Engineer: What surface does this nanobody cover on its target, an antitoxin Xre/MbcA/ParS-like toxin-binding domain-containing protein from Eubacteriales?

The target sequence is: MDMLEFFLNEYEEEAWNRFASCFEDVNIQINGVPQEIVNVIFNILGDNTGYDWLHKSLHKFDGKSAIELLKTKKGEKALKAFIMRLPN

The starting nanobody is: QVKLQESGGGLVQPGESLTLSCAVSVRISSITMIGWYRQAPGKQREMVASIFKNGFTLYLDSVKGRFTVSRDNTKNTVKLQMNSLKPEDTAIYYCNALYKGSGRYEFYWGQGTQVTVSS

Predicted structure:
């Protein structure tokens, strides 16, 4: 099974909203990244590691980064489902 | 800091049930997310079931309806009830917690417990 399709099928909007609500807003904004994702990643990983994570190649997504996945609605949903299942 | 201890694994036949238990060394109500991950030989670790501080639960699609995650605040444990077990459920099952103590969020892992469905 394609990992993008796997995580897309695993995505539930209400699940993400409840998960993301557990994390405080951070004072960091990254162009092209929804604030709710920045909040989750930076709370979990910290500022420097969080920024790097958003740009690193993800093996499960054929080397695409989080930033690259966020260019489509399907990629965004798959990324959210993937984030909820960290650590992977 | 946070210690997790799994128990309840074993060898069962297809269709049978097992209950896994994870004892936690901090108040379970203080944990942001606690759940069960599994890893079969030669495969990547995957989330099976998680329960969040706000009570929300999340399941791997292939286990929905068969597995149930729950918390017991009195015993400070998280349980995974696994019904209708299949050979594909064979794996080492790990308890995992996302916890923010005094500083930042960190992930904590148990040592794992083996579940084998006879095949």
């Amino acid at each position: 099974m394609d990992m993008l399709e796997f995580f897309l099928n695993e995505y539930e909007e209400e699940a993400w909203n409840r998960f993301a609500s557990c994390f405080e807003d951070v004072n960091i904004q990254i162009n092209g990244v929804p604030q709710e994702i920045v909040n989750v990643i930076f709370n979990i990983l910290g500022d420097n590691t969080g920024y790097d994570w958003l740009h690193k190649s993800l093996h499960k997504f054929d080397g695409k980064s989080a930033i690259e996945l966020l260019k489509t609605k399907k990629g965004e949903k798959a990324l959210k489902a993937f984030i909820m299942r960290l650590p992977n | 800091q946070v210690k997790l201890q799994e128990s309840g694994g074993g060898l069962v036949q297809p269709g049978e049930s097992l209950t896994l238990s994870c004892a936690v060394s901090v108040r379970i109500s203080s944990i942001t997310m606690i759940g069960w991950y599994r890893q079969a030989p030669g495969k990547q670790r995957e989330m099976v079931a998680s329960i969040f501080k706000n009570g929300f639960t999340l399941y791997l699609d292939s286990v929905k309806g068969r597995f149930t995650v729950s918390r017991d605040n009195t015993k400070n444990t998280v349980k995974l009830q696994m019904n209708s077990l299949k050979p594909e459920d064979t794996a080492i099952y790990y308890c995992n917690a996302l916890y923010k103590g005094s500083g930042r969020y960190e992930f904590y892992w148990g040592q794992g417990t083996q579940v084998t469905v006879s095949s």

Analyst: It covers a largely hydrophobic patch with charged edges. Target A15, R18, F19, C22 and M84 lie against CDR2, while F23, I44, L86 and P87 meet CDR3. The framework reaches target R85, E10 and E12. Numbering runs sequentially along each chain, without an antibody scheme. All structures and binding changes here are computer predictions, not laboratory measurements.

Engineer: The starting design is our baseline. What does M33L in CDR1 do?

Analyst: Computed binding is essentially unchanged, so the baseline stays. Methionine only grazes target M84 and L86, and leucine only grazes F19 and M84. Binder F52 and F56 pick up packing on target R18 and E14, to no evident benefit.

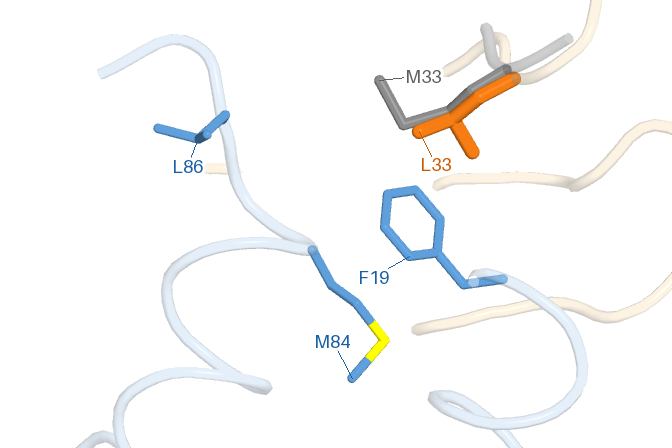
M33L beside target F19, M84 and L86, with the old side chain gray, the new one orange and the target blue. Throughout, dashed lines are the polar contacts of just the one model drawn; the description keeps to bonds found in a majority of the models.

Engineer: What about F52Y/Y59N/L98V?

Analyst: Predicted affinity is lower, and the trial is set aside. In the baseline, binder F52 rests on target F19, L98 on F23 and I44, and Y59 skims E10 and R85. The variant has no reliable binding arrangement, so its contacts cannot single out a cause.

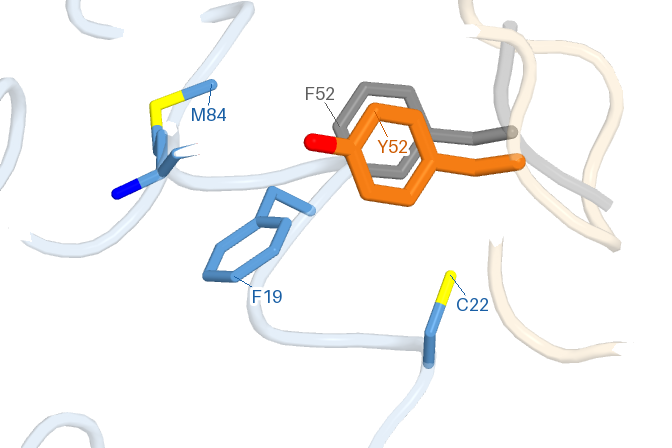
F52Y with target F19, C22 and M84.

Engineer: And L58A in CDR2?

Analyst: Computed binding goes down, leaving the baseline in place. Leucine sits against target M84, whereas the alanine variant cannot be placed with confidence. Trimming the side chain probably removes useful hydrophobic packing.

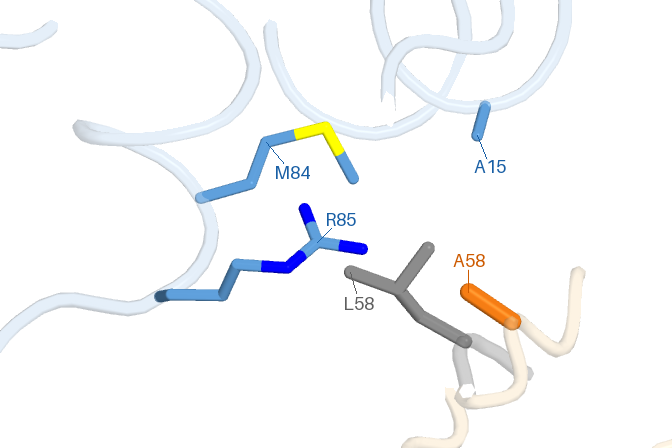
L58A near target A15, M84 and R85.

Engineer: How does M33K/E106S fare?

Analyst: It is a predicted gain and becomes the baseline. Where methionine made only glancing contact, lysine packs on target F19 and hydrogen-bonds to the L86 backbone. Its hydrocarbon stem suits an aromatic neighbor, and its amine can donate to a carbonyl. Position 106 in CDR3 makes no lasting contact either way. K33 is the likelier cause, though the mutations are not separated.

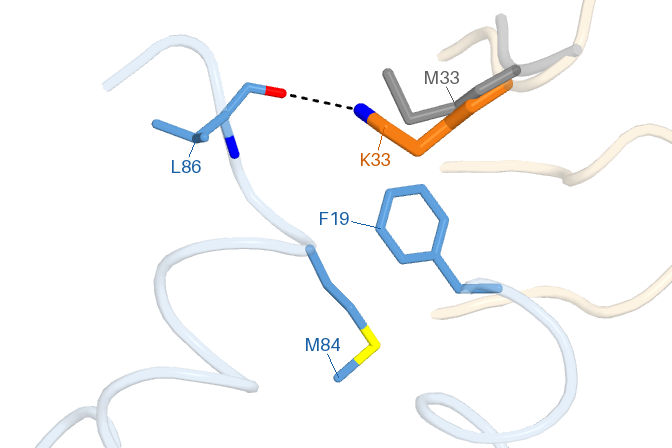
M33K among target F19, M84 and L86.

Engineer: What happens with I28V/L58F/R104K?

Analyst: Computed binding goes up, and all three mutations carry forward. Phenylalanine keeps leucine's contacts with target M84 and R85 and also reaches A15, while binder F52 gains R18 and M84. Positions 28 and 104 have no stable target contact before or after. The ring plausibly fills this space better, but cannot take sole credit.

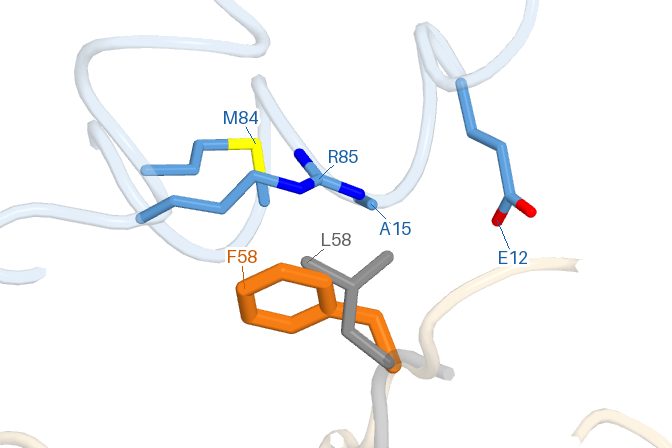
L58F with target E12, A15, M84 and R85.

Engineer: What does T57P in CDR2 change?

Analyst: Predicted affinity is much higher, making this the baseline. Neither threonine nor proline stays in contact with the target, and binder F52 merely adds packing on target A15, so contacts hardly explain the size. Proline restricts the backbone and may hold the neighboring aromatic side chains in a favorable arrangement.

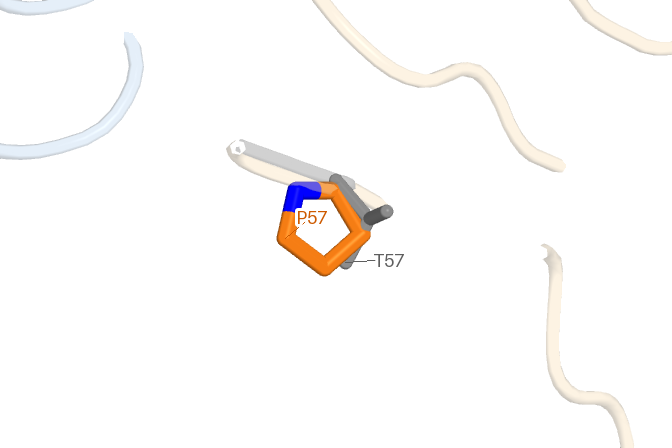
T57P, with no target residue near enough to draw.

Engineer: And T32L/F56N?

Analyst: The pair gives a large predicted loss and is dropped. Leucine at 32 keeps threonine's contacts with target C22 and F23. But F56 lay across target E14, A15 and R18, and asparagine only brushes R18. Binder K33 and F52 lose packing too, despite a new salt bridge from binder K100 to target E24. The missing ring is the likelier problem.

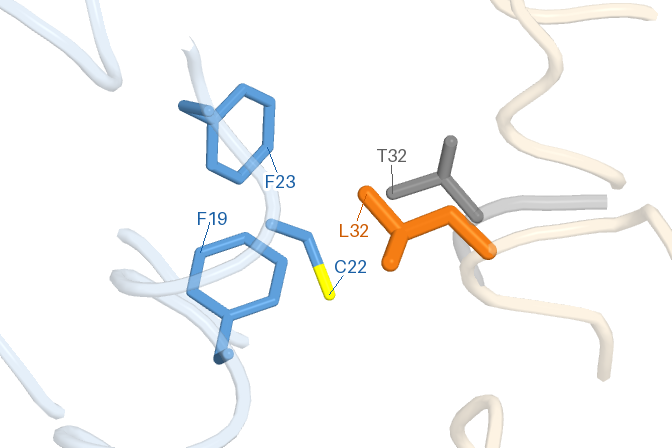
T32L beside target F19, C22 and F23.

Engineer: What about F52Y alone?

Analyst: Computed binding falls sharply, so F52 stays. Phenylalanine nestles among target A15, R18, F19 and M84, while tyrosine retains only F19 and M84. Binder K33 also loses target F19, and F56 loses E14. The site seems too snug or too nonpolar for an added hydroxyl.

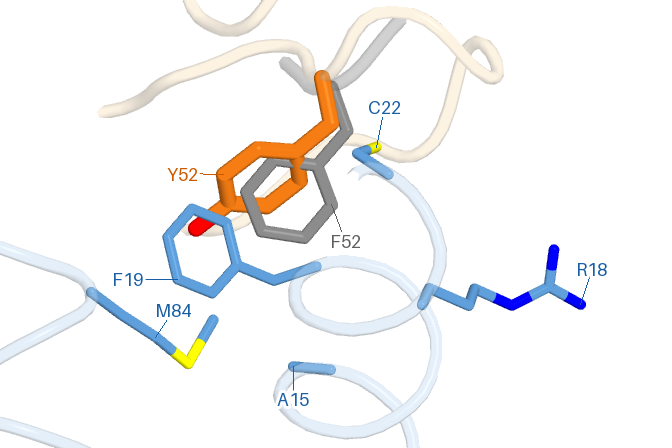
F52Y amid target A15, R18, F19, C22 and M84.

Engineer: How does T32Y/L98Q/Y105F compare?

Analyst: It is expected to be a much weaker binder and is not kept. Y32 still meets target C22 and F23, and F105 still meets F23, N43 and I44. Glutamine at 98, however, turns leucine's packing on F23 and I44 into faint contact, and binder K33 and F52 lose packing. A polar amide may suit this greasy patch poorly, though crowding at 32 could contribute.

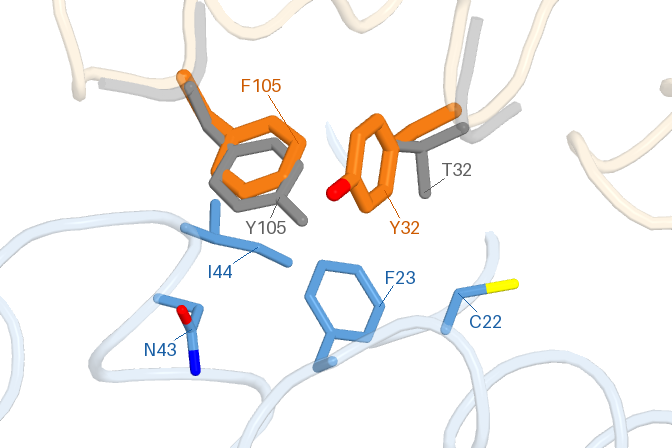
Y105F and T32Y with target C22, F23, N43 and I44.

Engineer: What comes of F56L/N96D/F107Y?

Analyst: Predicted affinity is far lower, and the baseline holds. L56 keeps only target R18, giving up E14 and A15. Aspartate at 96 barely reaches target P87, which asparagine packed against. Y107 preserves the contacts with I44, L86 and P87, but binder T32, F52 and Y105 each lose packing. A smaller side chain at 56 and a charge beside P87 could both be costly.

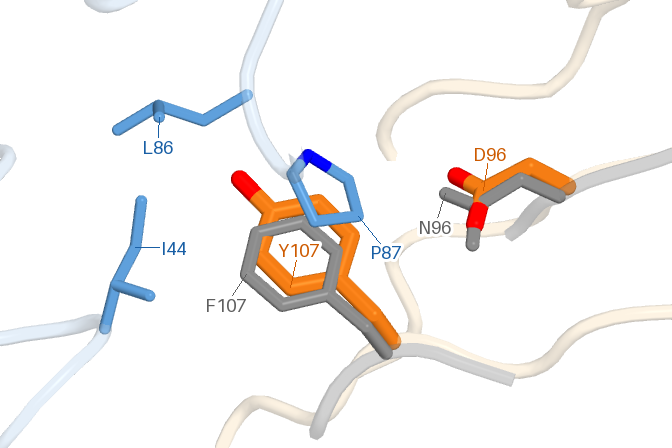
F107Y and N96D near target I44, L86 and P87.

Engineer: And K33Y?

Analyst: Computed binding drops steeply, so lysine remains. K33 packs on target F19 and bonds to the L86 backbone, while the tyrosine variant yields no trustworthy arrangement. A rigid ring may not fit where slimmer aliphatic side chains do.

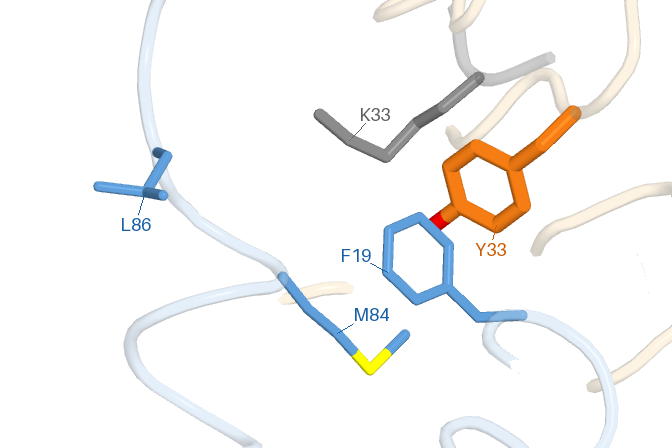
K33Y with target F19, M84 and L86.

Engineer: What is the effect of F56L/F58L?

Analyst: It is a predicted loss, and both rings stay. L56 here retains target E14, A15 and R18, but L58 loses A15 while keeping M84 and R85. Binder F52 and N54 lose their packing and backbone hydrogen bond, respectively, at target R18, and L98 loses F23. Broad aromatic faces may support this region better than branched chains.

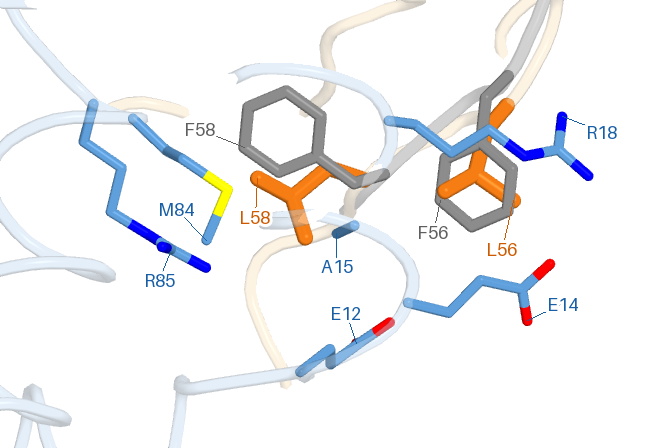
F58L and F56L with target E12, E14, A15, R18, M84 and R85.

Engineer: What about F56Y/Y105H?

Analyst: Predicted affinity is about level, so the baseline is unchanged. Y56 covers target E14, A15 and R18 as phenylalanine did. H105 keeps F23 and I44 and trades packing on N43 for a hydrogen bond to its backbone. Binder N54 gains a bond to target S21, while T32 loses C22. Both positions seem to accept another ring, unless opposing effects cancel.

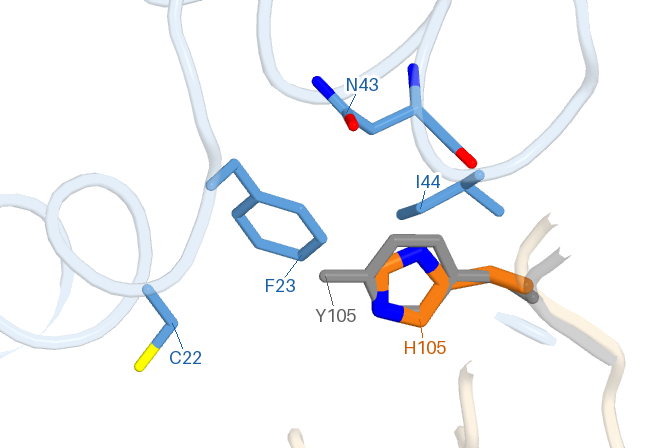
Y105H beside target C22, F23, N43 and I44.

Engineer: How does F52Y/Y59E/N96P do?

Analyst: Computed binding goes down heavily, and the trial is discarded. Y52 again loses target A15 and R18, although it bonds to the M84 backbone. E59 gives up tyrosine's light contact with target E10, E12 and R85, and P96 still rests on P87. Binder K33 loses target F19, and new polar contacts elsewhere do not compensate. F52Y is damaging alone, so the other mutations are hard to judge.

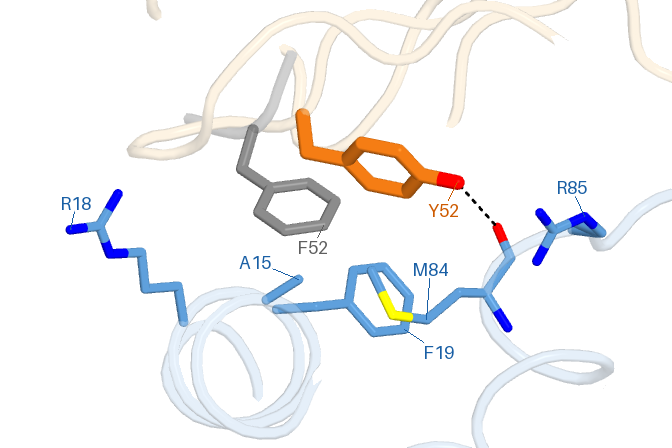
F52Y with target A15, R18, F19, M84 and R85.

Engineer: And N96F in CDR3?

Analyst: The predicted loss is large, so N96 stays. Both side chains pack on target P87, but binder F107 loses target L86 and L60 loses F6, even as K33 gains a bond to the M84 backbone. The bulky ring may push the interface out of alignment.

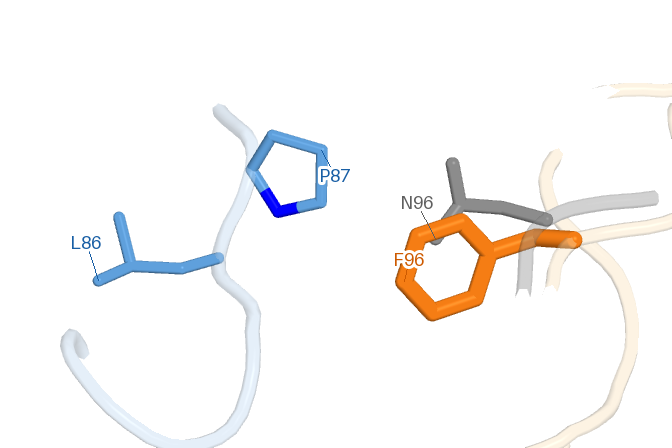
N96F next to target L86 and P87.

Engineer: What does F107M do in the same loop?

Analyst: The variant is expected to bind much more weakly and is not carried forward. Phenylalanine spans target I44, L86 and P87, whereas methionine misses I44, and binder F52 loses target A15. A flexible chain apparently cannot bridge this patch as the flat ring does.

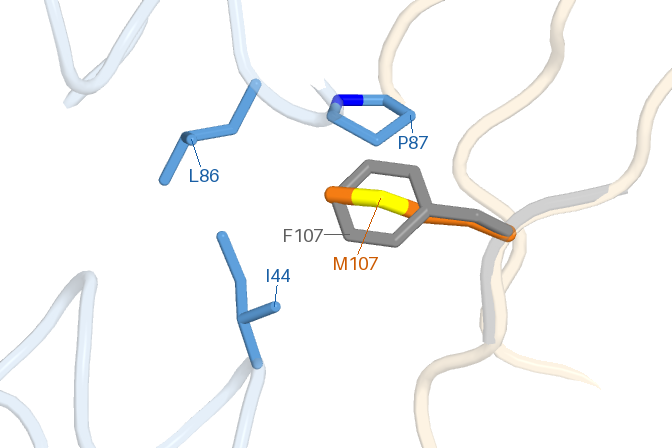
F107M with target I44, L86 and P87.

Engineer: What about F58Y?

Analyst: Predicted affinity is higher, and it becomes the baseline. Tyrosine keeps the packing on target A15, M84 and R85, adds E12, and hydrogen-bonds to R85 and the E10 backbone. The ring lies where the hydrophobic patch meets its polar edge, so the hydroxyl probably finds partners without sacrificing packing.

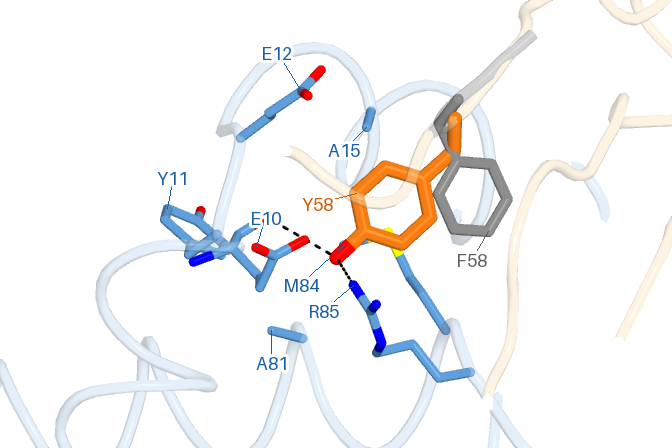
F58Y among target E10, Y11, E12, A15, A81, M84 and R85.

Engineer: Which design is best overall?

Analyst: The one carrying I28V/M33K/T57P/L58Y/R104K/E106S. Its modelled interface is confident, and it is expected to be a much stronger binder than the start.

Its sequence is: QVKLQESGGGLVQPGESLTLSCAVSVRVSSITKIGWYRQAPGKQREMVASIFKNGFPYYLDSVKGRFTVSRDNTKNTVKLQMNSLKPEDTAIYYCNALYKGSGKYSFYWGQGTQVTVSS

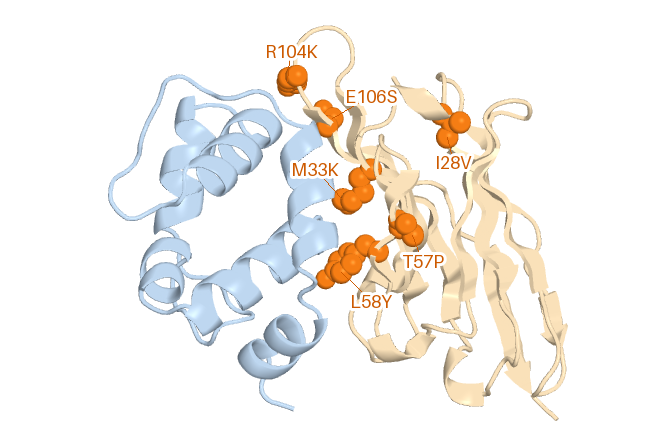
The final complex, with the target pale blue, the binder pale orange and side chains that differ from the start as orange spheres.

Engineer: So what does this target want from a binder?

Analyst: The predictions favor an aromatic CDR2: phenylalanine at 52 against target F19 and M84, a ring at 56 over E14, A15 and R18, and tyrosine at 58 reaching E10 and R85, with proline at 57 between them. Lysine at 33 appears well suited to joining target F19 and the L86 backbone. In CDR3, they favor L98 and a ring at 105 over target F23 and I44, compact N96 at P87, and F107 spanning I44, L86 and P87. Framework Y37 bonding to the target backbone and K64 pairing with target E12 complete the modelled interface, though neither is varied.

The clearest things to avoid are tyrosine at 33 or 52, a bulky ring at 96, alanine at 58 and methionine at 107. Combined mutations also argue, less firmly, against losing the ring at 56 or putting a polar side chain at 98.